The binder covered a mostly helical surface of an RNA polymerase sigma-70 factor from Odoribacteraceae. A hydrophobic patch lay at its centre, with a loop on one side and asparagines and arginines on the other.

Target sequence: MGEKLINRLQRNERAAYMELYDFYFKRLHHFAVNFVFDYDVANDIVQSVFIKLYESISGFSADVNIGAYLCVMVRNRCLNYLRDQNIEDRHKILYLQAAEETETLSWIDDEELIRKIHAVIEKLPEKCREICELRFYKNMKFSEIAAQLAVSENTAKVQVHRAIQKIKETLSTEDVMLIGLLSFFELF

Starting minibinder, 67 residues: EKKFFLKLQEIKDEELQDELIFKYINKGPRAGLEMVEELIKTHPEYREVLEEIRDVFKKMIKLEEKQ

In silico complex, binder last:
């Protein structure tokens, strides 16, 4: 069992910060893009959260979930951006999109959960399965999925939403962590 | 939880938001409640929203006690 990443971060080890950045940056950026719809703004938001982590690292408890902290901070910064842009009417749509991306982030540390999710995806109808594989395994944007599979973006979004509902139904009795994380980003 | 994050948007001070998030994520809703009660005393400009956040944390704590 290796030393906890939080301990290495608190000792200001450059390698630990690079490991954290390499693991989370692209996922957090993708998450932020689905909130703000602007790659550069999303980049600035994610970078600011990593800077804040660096500034705050000494105060973290040894049992903190760093991934949860990063997700919450990015989400909050995205919401602040939307508030400052007067895009309040879009919150419900953005929450749906963000919940789908956050579910991907929350799955990275649970191998058994990931295996169960793969099993559900394998049983989906062929069109739905292809869309979900590109979305969840390849981290493709809906516009790219639509182009590759010759479907509308809305079709891709609807199929991913249906898959998430099926995953929730299949795992709800066996995986309280997934239910808790989905509730964290629950739609209004 | 989602009400907590929505109410945070009413606090323009991003550093204050960061402190509340940090306390809640590291120590849970009881620690968040304690911090909010202190902030109500020191930040009267946010009293109304901080009182709403306090109520949200109180509900979270009650739900935990019933489990």

Every structure and binding outcome here was computed, with no experimental measurement behind it.

## Position 11

Isoleucine 11 to tryptophan in the binder was expected to lower affinity sharply relative to the start. Both side chains only grazed target Arg83, but the binder shifted, perhaps because its loop accommodated the bulky ring poorly.

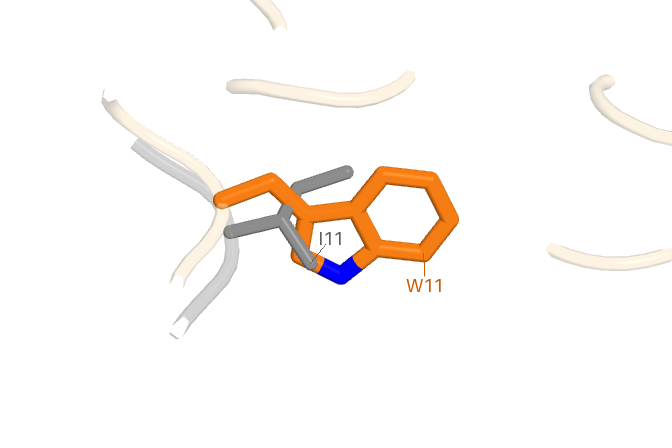
Isoleucine 11 (gray) to tryptophan (orange), with the old binder laid onto the new pose and no target residue (blue in close-ups) near enough to draw. Throughout, dashed lines are the polar contacts of just the one model drawn; only those that persist from model to model count as bonds in the text.

## Position 21

The predicted effect of isoleucine 21 to alanine, judged against the running best, was a large reduction in binding. Isoleucine, on helix 2, had nestled against target Val72, Met73 and Asn76. The mutant could not be placed reliably, suggesting that a methyl group was too small for this patch.

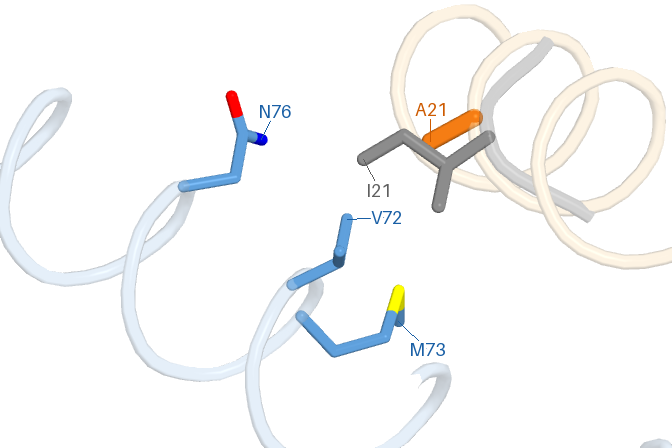
Isoleucine 21 to alanine, laid onto the earlier pose beside target Val72, Met73 and Asn76.

## Position 22

The phenylalanine 22 to serine mutant was predicted to bind about the same and was not kept. The ring had covered target Ser56, Gly59 and Phe60, whereas serine merely brushed Phe60 and Tyr69. New contacts from binder Gln9 and Asn26 may have compensated.

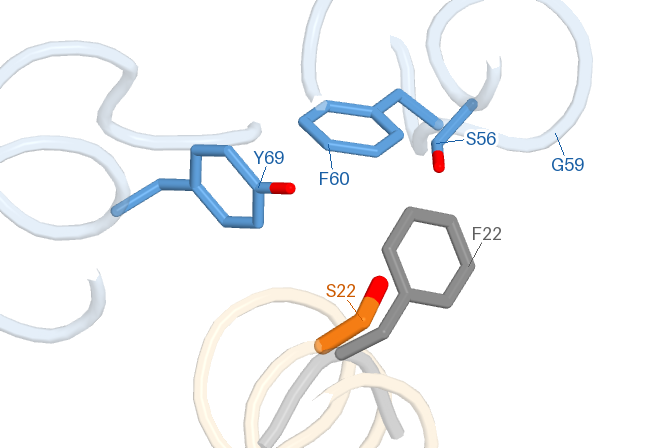
Phenylalanine 22 to serine, with target Ser56, Gly59, Phe60 and Tyr69.

## Positions 12, 14 and 21

Lysine 12 to methionine, glutamate 14 to arginine and isoleucine 21 to methionine were together expected to lower affinity greatly. No convincing complex emerged. Binder Glu14 had formed a salt bridge with target Arg77, so charge repulsion was plausible, although the other mutations may have contributed.

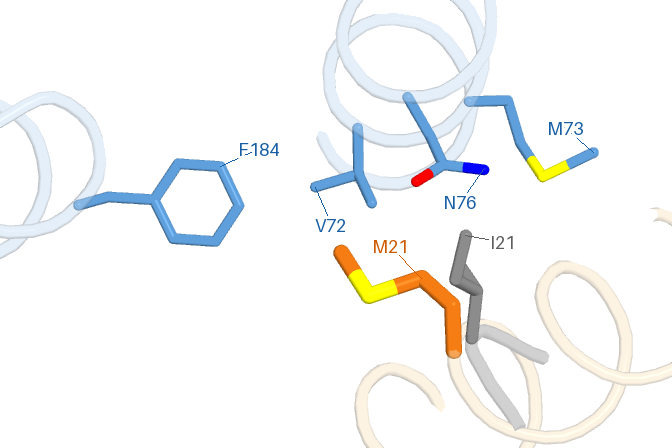
Isoleucine 21 to methionine, laid onto the earlier pose beside target Val72, Met73 and Asn76.

## Positions 9 and 26

The modelled effect of glutamine 9 to glutamate with asparagine 26 to proline was a large loss of binding, and the binder's placement became uncertain. Binder Gln9 had rested on target Leu79, while binder Asn26 had hydrogen-bonded to the backbone of target Ser61. Proline lacks a polar side chain and may also have distorted helix 2.

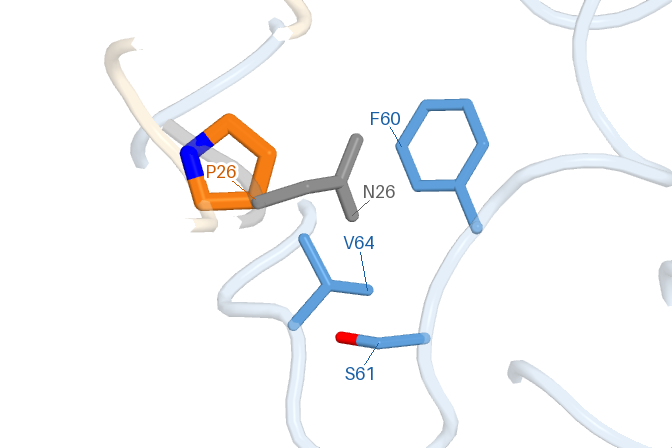
Asparagine 26 to proline, laid onto the earlier pose beside target Phe60, Ser61 and Val64.

## Position 5

The phenylalanine 5 to methionine mutant was predicted to bind better and became the running best. From helix 1, phenylalanine had contacted target Val72; methionine also reached Arg75 and Asn76. Its flexible chain probably followed the target helix more closely than a rigid ring could.

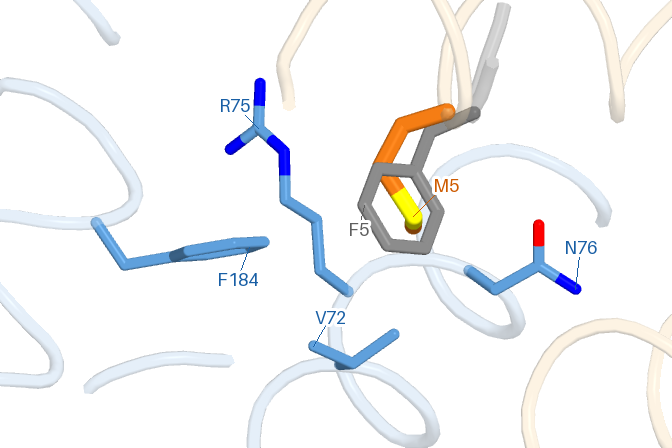
Phenylalanine 5 to methionine, with target Val72, Arg75 and Asn76.

## Position 6

Leucine 6 to methionine was expected to leave affinity roughly intact and was not retained. Leucine had no lasting target contact, and methionine's new contact with target Gln97 apparently added little.

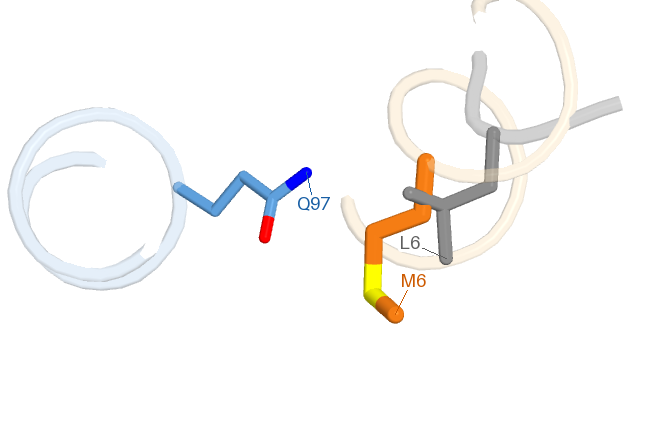
Leucine 6 to methionine, with target Gln97.

## Position 17

The computed effect of glutamine 17 to glutamate was a steep reduction in binding. Glutamate kept the hydrogen bonds to target Asn76 and Asn80 and added a salt bridge to Arg83, but binder Glu14 lost its bond to target Asn80. Placing another negative charge near binder Glu14 and Asp18 may have cost more than the bridge returned.

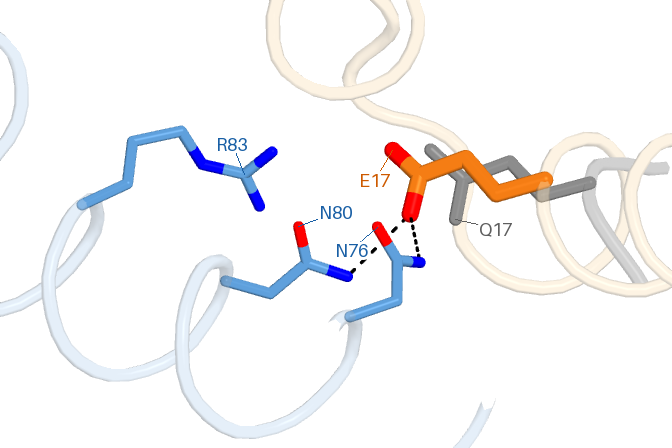
Glutamine 17 to glutamate, with target Asn76, Asn80 and Arg83.

## Positions 5 and 25

The mutant combining methionine 5 to serine and isoleucine 25 to leucine was predicted to bind worse. Serine traded methionine's packing for a hydrogen bond to target Glu100, while leucine kept contact with target Tyr69 and added Val72. The lost packing seemed the likelier cause, though neither mutation was tested alone.

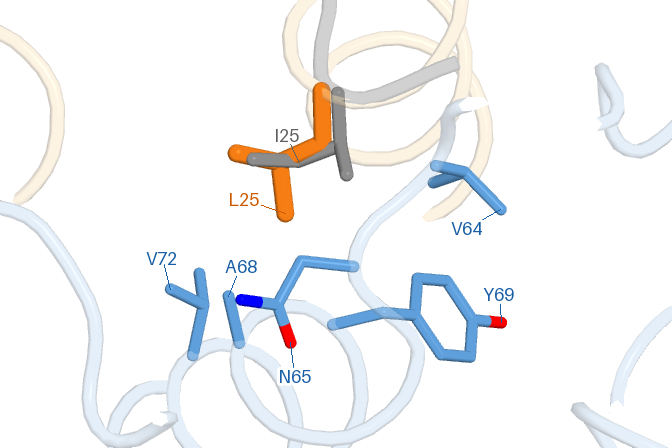
Isoleucine 25 to leucine, with target Ala68, Tyr69 and Val72.

## Position 22 again

Phenylalanine 22 to histidine was expected to lower affinity. The smaller ring still met target Gly59 and Phe60 but no longer Ser56 or Tyr69. Binder Asn26 also lost hydrogen bonds to target Gly59 and Ser61, which may have mattered more, since the still smaller serine had been tolerated.

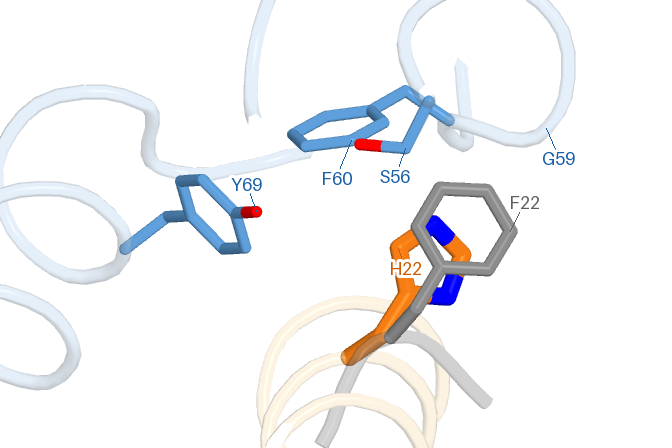
Phenylalanine 22 to histidine, with target Ser56, Gly59, Phe60 and Tyr69.

## Positions 5, 9 and 17

The predicted effect of methionine 5 to serine, glutamine 9 to valine and glutamine 17 to serine was a large reduction in binding. Binder Ser5 only skimmed the surface, Val9 lacked glutamine's hydrogen bonds to target Asn76 and Asn80, and binder Ser17 bonded only to the former. Lost packing and a thinner polar network probably acted together.

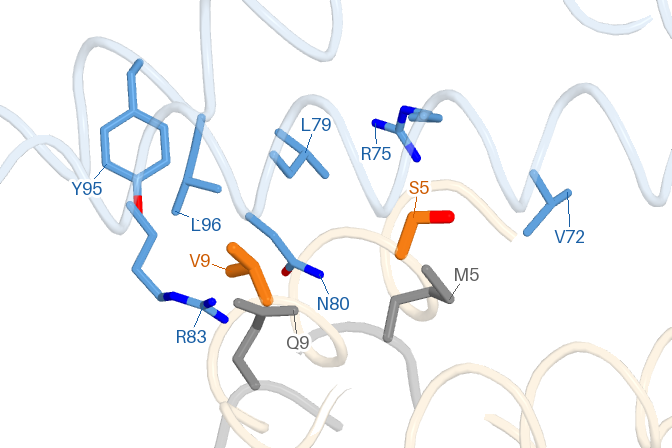
Glutamine 9 to valine and methionine 5 to serine, with target Val72, Arg75, Leu79, Asn80 and Arg83.

## Positions 2, 14 and 26

With lysine 2 to leucine, glutamate 14 to arginine and asparagine 26 to methionine, the mutant was predicted to bind far worse. Its position on the target was unresolved. Arginine could not replace the salt bridge to target Arg77, nor methionine the side-chain hydrogen bonds around target Ser61, so either might have been responsible.

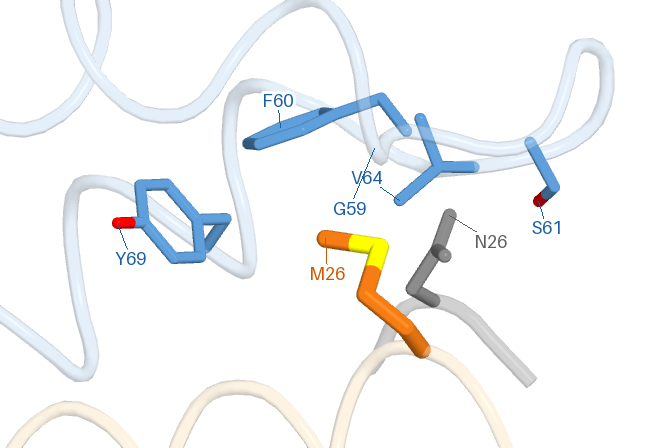
Asparagine 26 to methionine, with target Gly59, Phe60 and Ser61.

## Positions 1 and 22

Glutamate 1 to methionine with phenylalanine 22 to lysine was expected to raise affinity, and both joined the running best. Binder Met1 lightly touched target Val72 and Glu100, where glutamate had made no stable contact. Binder Lys22 still lay against target Gly59 and Phe60 and hydrogen-bonded to the Ser56 backbone. A long chain with a polar tip may have suited this edge, but its share of the gain was not isolated.

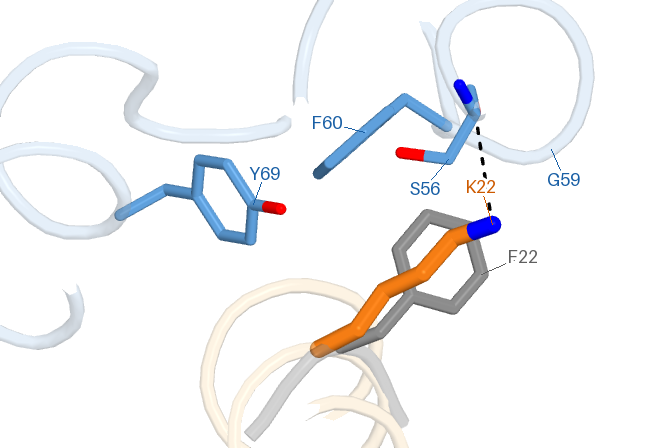
Phenylalanine 22 to lysine, with target Ser56, Gly59, Phe60 and Tyr69.

## Positions 2, 24 and 63

The modelled effect of lysine 2 to glutamate, tyrosine 24 to leucine and leucine 63 to glutamate was an improvement in binding, and all were carried forward. Binder Lys2's salt bridge to target Glu101 disappeared, and none of the new side chains consistently touched the target. The contacts did not explain this gain.

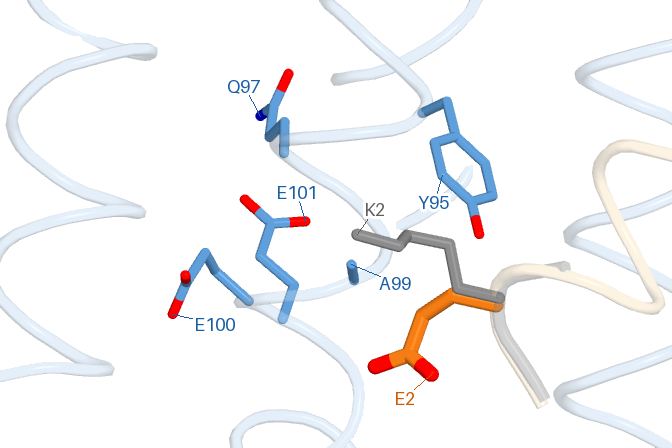
Lysine 2 to glutamate, with target Gln97, Glu100 and Glu101.

## Positions 14 and 18

The mutant pairing glutamate 14 to alanine with aspartate 18 to glutamate was predicted to bind worse. Binder Glu18 kept aspartate's salt bridge to target Arg77 and added one to Lys52. Alanine, however, gave up the bonds from position 14 to target Arg77 and Asn80, which may have outweighed that addition.

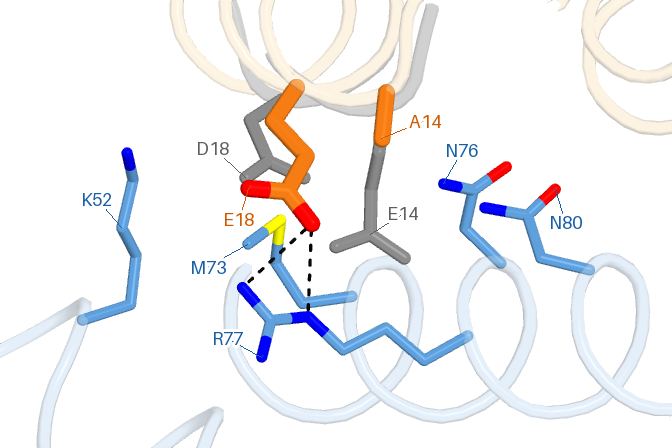
Aspartate 18 to glutamate and glutamate 14 to alanine, with target Lys52, Met73, Arg77 and Asn80.

## What the target favored

The overall best was predicted to bind far better than the start. It carried the new residues Met1, Glu2, Met5, Lys22, Leu24 and Glu63.

Final sequence: MEKFMLKLQEIKDEELQDELIKKLINKGPRAGLEMVEELIKTHPEYREVLEEIRDVFKKMIKEEEKQ

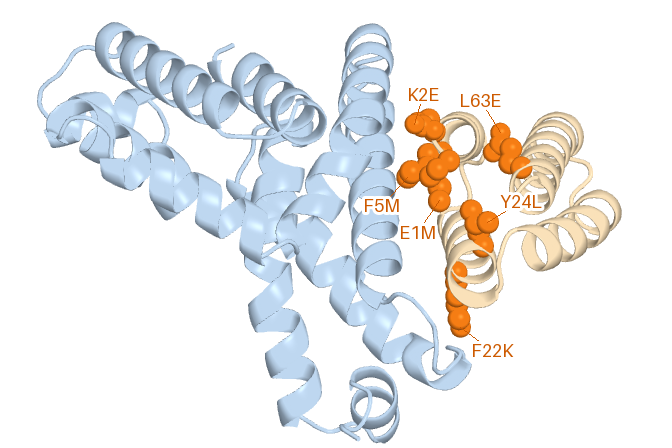
The final complex, with the target pale blue, the binder pale orange and the mutated side chains as orange spheres.

The predictions favored a hydrophobic centre, with flexible Met5, branched Ile21 and aliphatic Ile25 on the binder covering the patch around target Tyr69, Val72 and Met73. Beside it, they favored neutral amides at binder positions 9 and 17 for target Asn76 and Asn80, and acids at binder positions 14 and 18 for target Arg77. Binder Asn26 held the target loop through hydrogen bonds, while position 22 needed no aromatic ring.

The predictions argued against tryptophan at binder position 11, glutamate at 17, alanine at 21 and histidine at 22. Serine at 5 and loss of Glu14 or Asn26 also looked unfavorable, though they were seen only alongside other mutations.